Substitutions in a minibinder modelled against a bacterial Roadblock/LAMTOR2 domain-containing protein

Target sequence: MLPEALLDRIFQLSPRVRYAAVRVGTQLWVRQREGIANASAAETDRFEELLVNPALLTLVTQRGAIDCGGARCLLVRYGQCFQFVRAWADGHVSVALDPAADVIGLAGQLDGLLEGMAS

Starting binder, 66 residues: MKITIEEAAELQDKANKSALEKNDVDLAYEVKDGKKYLRNIYKSGEVITFILDKDTGEVFKEVKQQ

Computed backbone of the complex, before any changes:
């Protein structure tokens, strides 16, 4: 699936999706919902998605490999949002969700979407 | 030393692969004085740090030996 098409599908899951990023190799596709308060700067987004989030996934993967059966995703509650991060293809997908979202349900939908599109 | 974000991402991917295959790299993240630091700390004692200057958008690589 093309990264832009994947972003379309992610935003279609819920109006509570505030931001999504798809990384493939060193290329990054980013989309933000219009009118979002406290929108992040593009340079910060690139650093977080290309360096920080892959490193965080690596840490969770290492810990999961010990005795947890590996890692599936990260779901983190920050002060302003929930963030979902999961490996996909040769990169990852990152999604910021409004705190009012049905976050557990959306995480399941994202997980299913990304598994269904893996090949 | 100044580098591109794409070069830093490629180097970070190598560090992540080494961590997964050899369990030989620890990670540390710090935000201080308008900069973000991502440190890769190898069991060899080598520390490779990627730094974002939030004011300029520039990315740097720093290599130290502990």
């Amino acid at each position: 699936m093309l990264p832009e098409a994947l972003l379309d599908r992610i935003f279609q899951l819920s109006p509570r999706v505030r931001y999504a990023a798809v990384r493939v190799g060193t290329q990054l596709w980013v989309r933000q919902r219009e009118g979002i308060a406290n929108a992040s700067a593009a340079e910060t987004d690139r650093f977080e998605e290309l360096l920080v989030n892959p490193a965080l996934l690596t840490l969770v993967t290492q810990r999961g490999a010990i005795d947890c059966g590996g890692a599936r995703c990260l779901l983190v509650r920050y002060g302003q949002c929930f963030q979902f991060v999961r490996a996909w293809a040769d990169g990852h997908v990152s999604v910021a969700l409004d705190p009012a979202a049905d976050v557990i349900g959306l995480a399941g939908q994202l997980d299913g979407l990304l598994e269904g599109m893996a090949s | 030393m100044k580098i591109t974000i794409e070069e830093a991402a490629e180097l970070q991917d190598k560090a992540n692969k080494s961590a997964l295959e050899k369990n030989d790299v620890d990670l540390a993240y710090e935000v201080k004085d308008g900069k973000k630091y991502l440190r890769n700390i190898y069991k060899s004692g080598e520390v490779i740090t990627f730094i974002l200057d939030k004011d300029t958008g520039e990315v740097f690589k720093e290599v130290k030996q502990q």

The site is a largely helical surface of the target, where hydrophobic F47, L50, L51, V52, A55 and L59 are bordered by R23, R46, E48, T58 and Q62. The binder covers it with its first helix and three strands. All structures and outcomes here are computed, and experiments could show different effects on binding.

In trial 1, A9M, D13L and Y29F together rank worse than the starting design. The variant has no reliable modelled pose, so its contacts are unknown. Leucine cannot form binder D13's salt bridge to target R23, and phenylalanine lacks the hydroxyl for binder Y29's hydrogen bond to target E48. Either loss could matter, as could the added bulk at helix position 9.

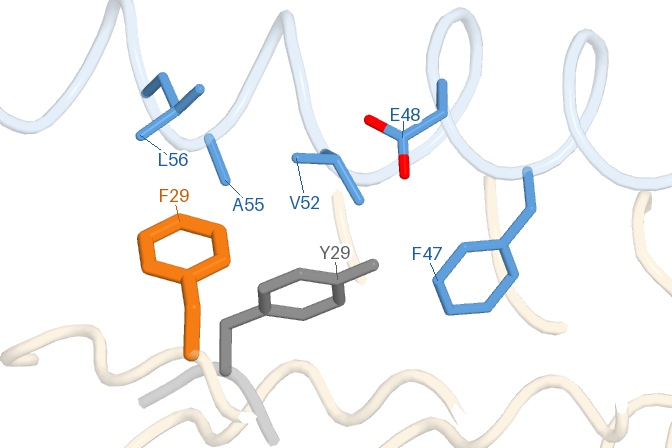
Binder Y29F near target F47, E48 and V52, with the old side chain gray, the new one orange and target residues blue. Dashes in these pictures mark polar contacts in a single prediction; the text follows the consensus of the predictions, so the two can differ.

Trial 2 combines E10D, D13E and N23L, and is strongly disfavored by the calculation. Again no pose can be trusted. The helix substitutions keep their charge but alter their reach toward target T26 and R23, while leucine in the loop cannot replace binder N23's hydrogen bond to target Q62.

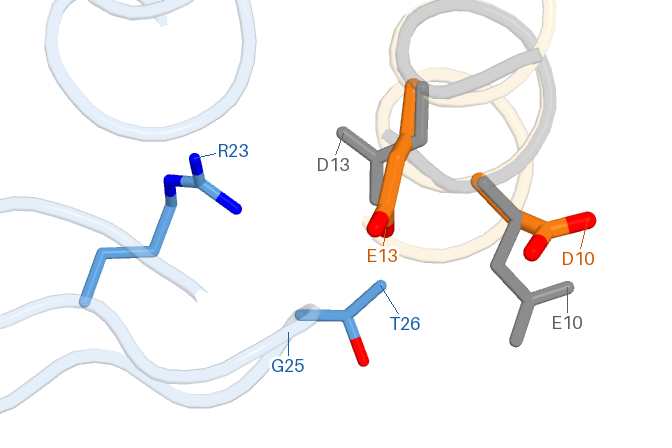
Binder D13E and E10D beside target R23, G25 and T26.

Trial 3, L27M, is predicted to strengthen binding and becomes the current lead. On the binder's first strand, leucine touches target A55 and L59, whereas methionine keeps only A55. Elsewhere, binder I5 gains target R46 and binder L38 gains target F47. The flexible side chain may let the interface settle differently, since the local contacts do not explain the gain.

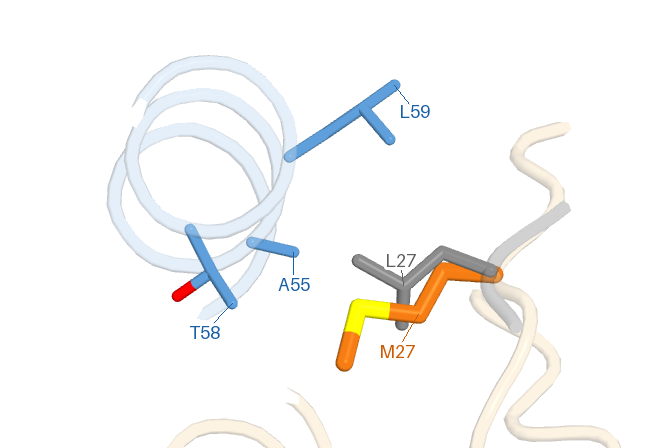
Binder L27M with target A55, T58 and L59.

In trial 4, E10K and K36R leave the ranking about unchanged and are not kept. Binder K10 rests on target T26, which glutamate only grazes in the current lead. On the second strand, binder R36 retains lysine's contact with target F47 and salt bridge to E48, and adds T44. The contacts just gained by binder I5 and L38 disappear, perhaps offsetting these additions.

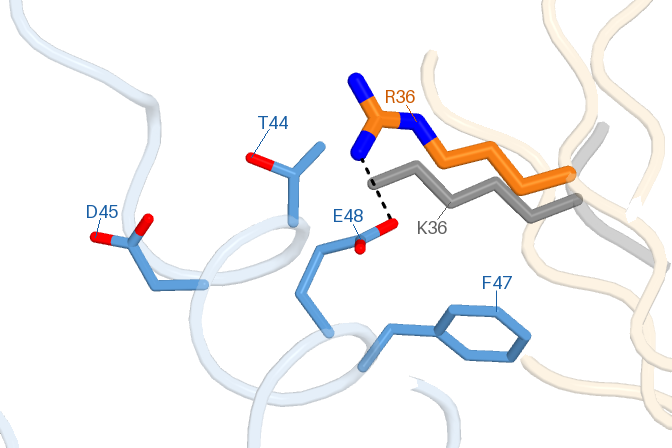
Binder K36R with target T44, F47 and E48.

Trial 5 introduces I5V and A19V, which rank better and are carried forward. The smaller binder V5 keeps target R46 and L50 but gives up F47 and L51. Farther along the helix, binder V19 adds packing against target T58 while preserving the backbone hydrogen bond to Q62. Binder A9 also reaches target L50, and binder L38 leaves target F47. The added packing at position 19 is a plausible source of the gain, though neither substitution is tested alone.

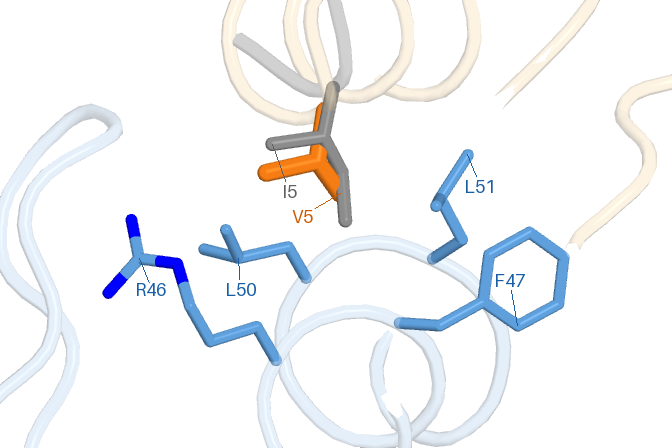
Binder I5V among target R46, F47, L50 and L51.

Trial 6, L20Y, is predicted to weaken binding greatly. In the current lead, this leucine near the end of the binder helix lies against target T58, T61 and Q62. Tyrosine keeps the threonines but loses Q62. Its long, flat ring probably fits this shallow patch less well, although the small change in contacts hardly accounts for so large a penalty.

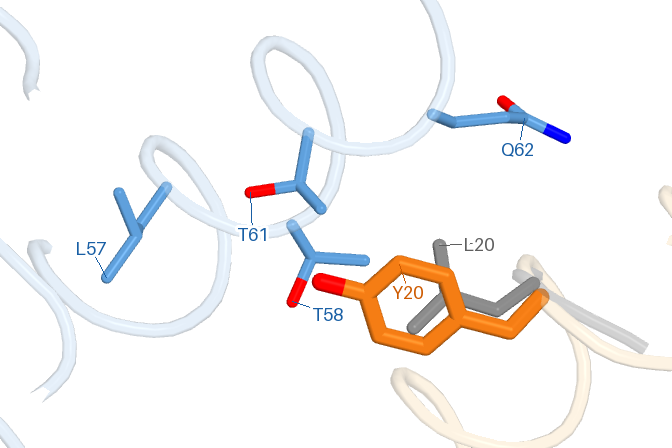
Binder L20Y beside target T58, T61 and Q62.

In trial 7, M27F with K36E is favored by the calculation and gives the new lead. Binder F27 spans target A55, T58 and L59, where methionine reaches only A55. Binder E36 still touches target F47, but replaces the salt bridge to E48 with a close approach of like charges. Hydrogen bonds from binder Y29 to target E48 and from the binder V19 backbone to target Q62 are also lost. The ring's broader coverage likely outweighs these costs, so the result is no evidence that position 36 prefers an acid.

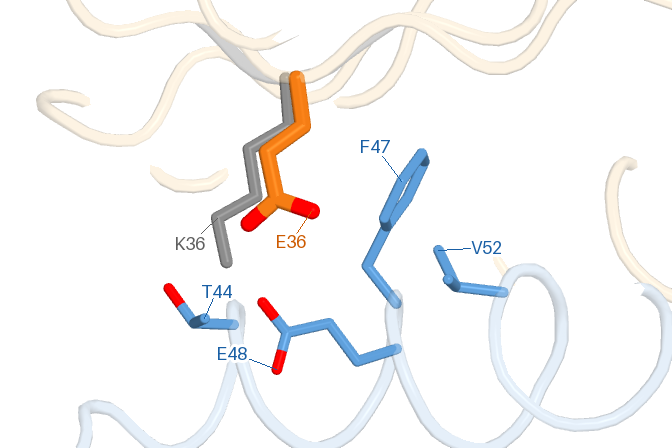
Binder K36E with target T44, F47, E48 and V52.

Trial 8 makes E36F, L38Y and F50M, and ranks far worse than the current lead. Binder F36 touches target T44 in place of F47 and E48. Binder Y38 extends from target L51 to F47 and V52, while binder M50 keeps L51 but loses phenylalanine's contact with F47. Binder A8, F27 and Y29 also come away from target L51, T58 and V52, respectively. Rearranging so many large strand side chains appears to disturb the surrounding fit.

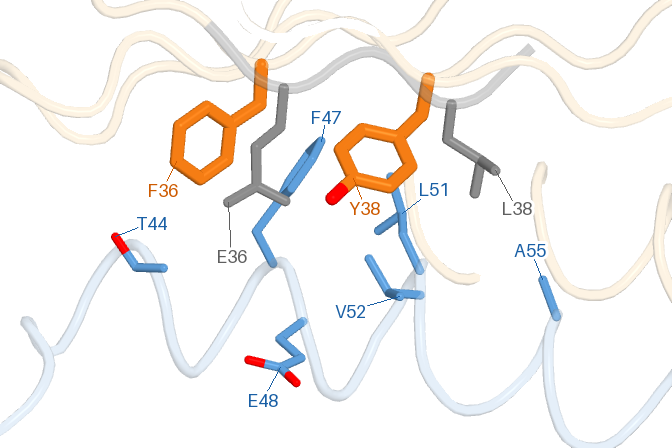
Binder L38Y and E36F with target T44, F47, E48, L51 and V52.

In trial 9, Q12F, L38F and F50Y are strongly disfavored. The calculation finds no dependable placement for the binder. All three original residues contact target L51, and each replacement is larger, so crowding around that leucine is a reasonable guess.

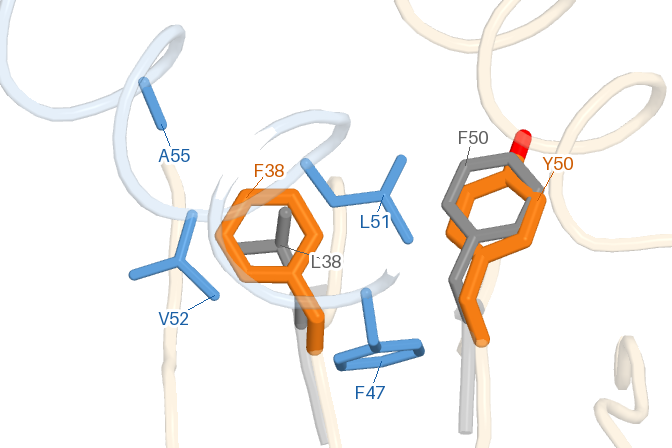
Binder L38F and F50Y near target F47, L51, V52 and A55.

Trial 10 pairs V5I with F27I and is predicted to weaken binding. Binder I5 trades target R46 for F47 and L51 while keeping L50, and binder A9 loses L50. Binder I27 reaches only target A55, giving up the ring's contacts with T58 and L59. That reduced coverage is the likelier cause, but the substitutions are not separated.

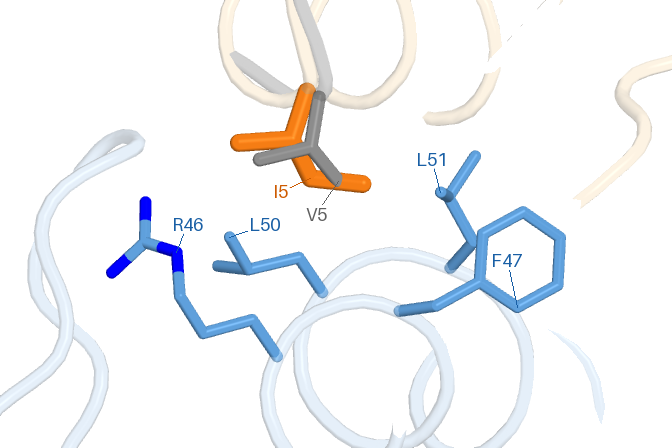
Binder V5I among target R46, F47, L50 and L51.

Trial 11, F50R, ranks far worse. The phenylalanine on the binder's third strand sits against target F47 and L51, and with arginine there the modelled pose becomes unreliable. This single substitution suggests that the hydrophobic center of the site accommodates a charged group poorly.

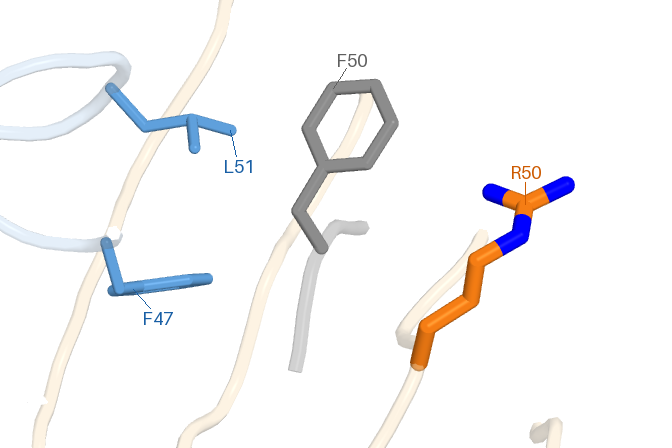
Binder F50R near target F47 and L51, with the variant laid onto the earlier design's pose.

In trial 12, V5L and Q12M are disfavored by the calculation. Binder L5 keeps target R46 but exchanges L50 for F47, and binder M12 adds target A55 to its L51 contact. Binder A9 gains target T26 and binder N16 hydrogen bonds to target T58, while binder F27 loses T58. Leucine's different branching may seat the helix less well, but the contacts offer no clear explanation.

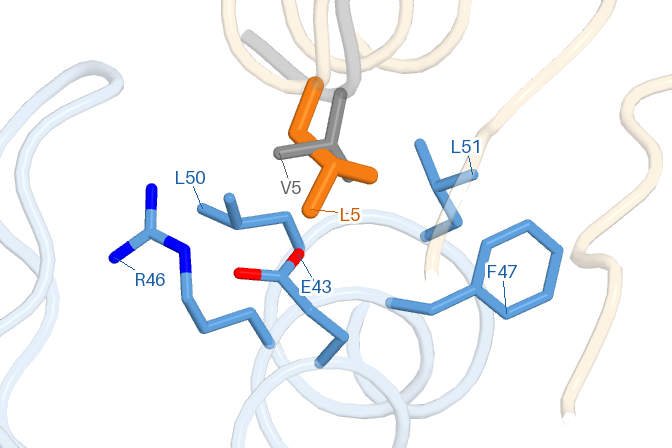
Binder V5L with target R46, F47, L50 and L51.

Trial 13, N16Q with F50Y, is predicted to weaken binding substantially. Binder Q16 adds a hydrogen bond to target T58, and binder Y50 retains target F47 and L51. New hydrogen bonds join binder Q12 to the target L51 backbone and the binder D24 backbone to target Q62. However, binder N23 now only touches Q62 without hydrogen bonding, and binder V19 leaves target T58. Those losses, or a hydroxyl in hydrophobic surroundings, may cost more than the new bonds return.

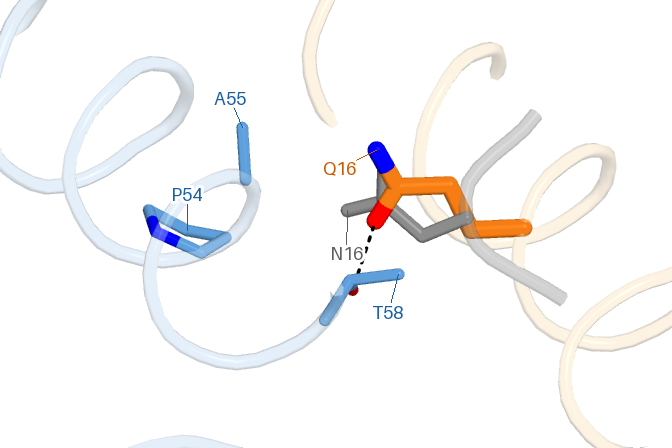
Binder N16Q beside target P54, A55 and T58.

In trial 14, L52G and K54E rank about level with the current lead, which is retained. Glycine gives up binder L52's packing against target T44 and F47, leaving only a glancing contact with F47. Binder loop residue 54 scarcely reaches target T44 as either lysine or glutamate. This edge seems tolerant, unless the two effects cancel.

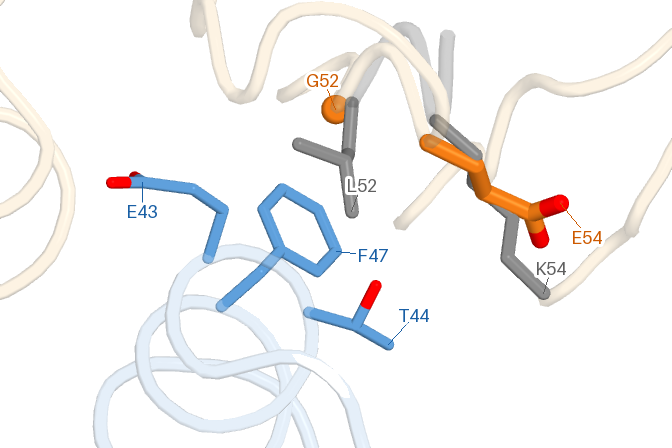
Binder L52G and K54E near target E43, T44 and F47.

Trial 15 combines V5I, E36R and K54Q, is predicted to strengthen binding, and becomes the current lead. Binder I5 again covers target F47, L50 and L51. Binder R36 touches target T44 and F47 and turns the like-charge approach to E48 into a salt bridge, while binder Q54 stays peripheral. Binder Y29 recovers its hydrogen bond to target E48 and binder L52 gains target E43, although binder A9, F27 and V59 lose target L50, T58 and F47, respectively. Restored complementarity around E48 is a likely contributor, though it is not isolated.

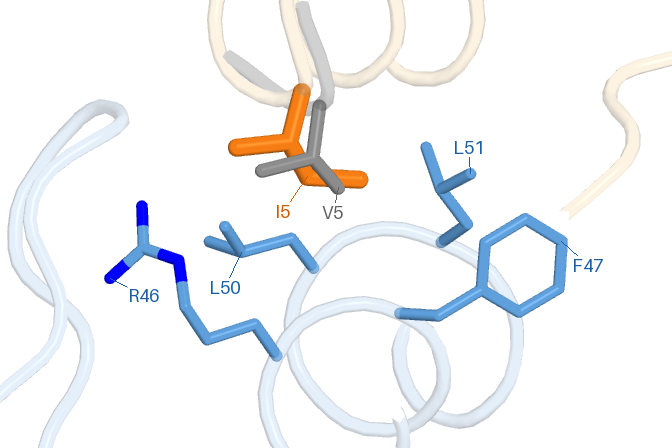
Binder V5I with target R46, F47, L50 and L51.

In trial 16, A8V and A9P rank far worse. No credible pose emerges. These alanines face target L51 and T26, respectively. Valine adds branching where space may be tight, and proline removes a backbone hydrogen bond donor within the binder helix, so either could disrupt its seating.

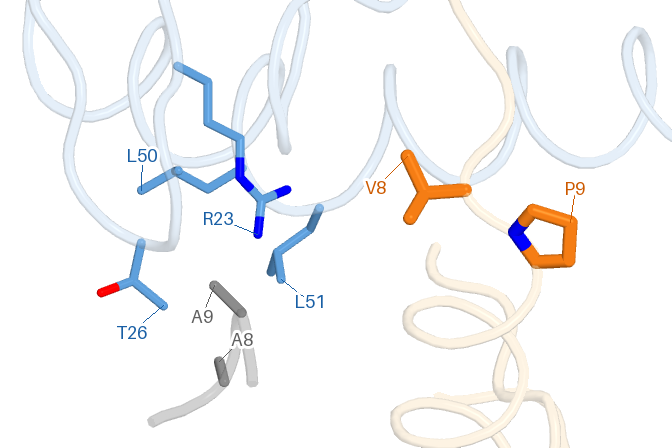
Binder A9P and A8V near target R23, T26, L50 and L51, with the variant laid onto the earlier design's pose.

Trial 17, N16M with N23L, is heavily disfavored. The binder's position is again uncertain. Both substitutions put hydrophobic groups opposite polar target residues, T58 and Q62. N23L also appears in trial 2, which casts suspicion on the missing hydrogen bond to Q62, although neither trial tests it alone.

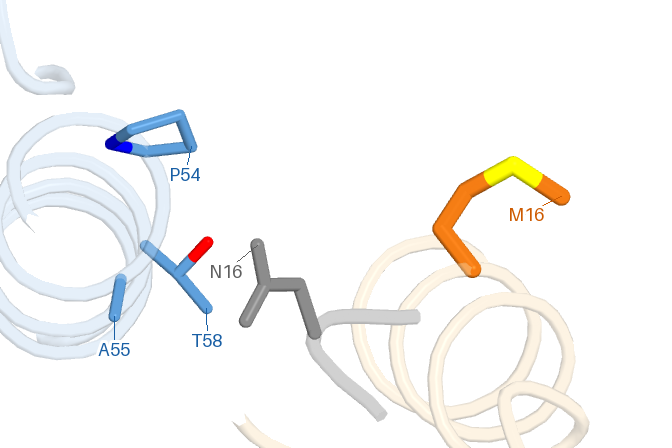
Binder N16M near target P54, A55 and T58, with the variant laid onto the earlier design's pose.

Trial 18, L20Q, is predicted to weaken binding. Binder Q20 keeps target T58 but loses T61 and Q62, and forms no compensating hydrogen bond. Together with L20Y, this suggests that the patch suits a compact aliphatic side chain that can lie against the nonpolar portions of these polar residues.

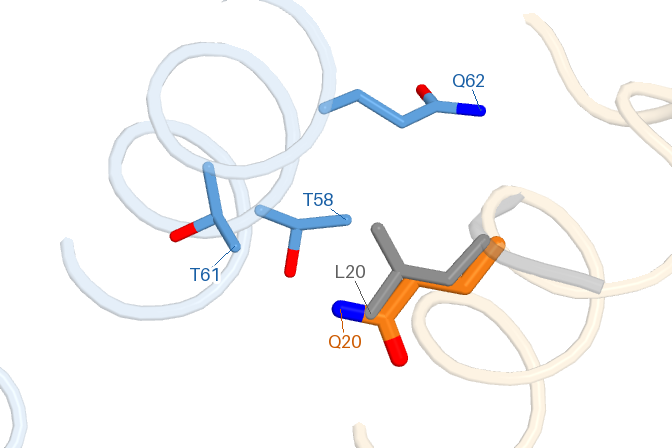
Binder L20Q beside target T58, T61 and Q62.

The best design is the lead from trial 15. It carries A19V, L27F, K36R and K54Q, with position 5 back at isoleucine. It ranks far better than the start, and its interface is predicted with confidence.

Final binder sequence: MKITIEEAAELQDKANKSVLEKNDVDFAYEVKDGKRYLRNIYKSGEVITFILDQDTGEVFKEVKQQ

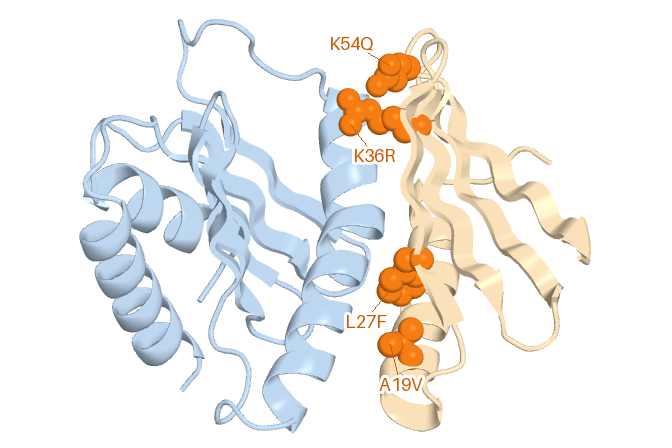
The whole final complex, with the target pale blue, the binder pale orange and side chains that differ from the start as orange spheres.

Against this target, the predictions favor hydrophobic coverage of F47, L50 and L51 by binder I5, A8, L38 and F50, with valine also workable at position 5. They favor an aromatic ring at binder position 27 over target A55 and L59, valine at 19 against target T58, and leucine at 20 against target T58, T61 and Q62. Around these contacts, the best design pairs binder R36 and Y29 with target E48, binder D13 with target R23, binder E6 with target R46, and binder N23 with target Q62. Binder positions 10, 52 and 54 appear more permissive.

The clearest changes to avoid, each disfavored on its own, are arginine at binder position 50 and tyrosine or glutamine at 20. Evidence from combined substitutions also argues against added bulk around target L51, proline in the binder helix, and replacing binder D13 or N23. Extra contacts alone do not ensure stronger predicted binding, and the calculation favors a closely fitted hydrophobic center with matched polar partners at its rim.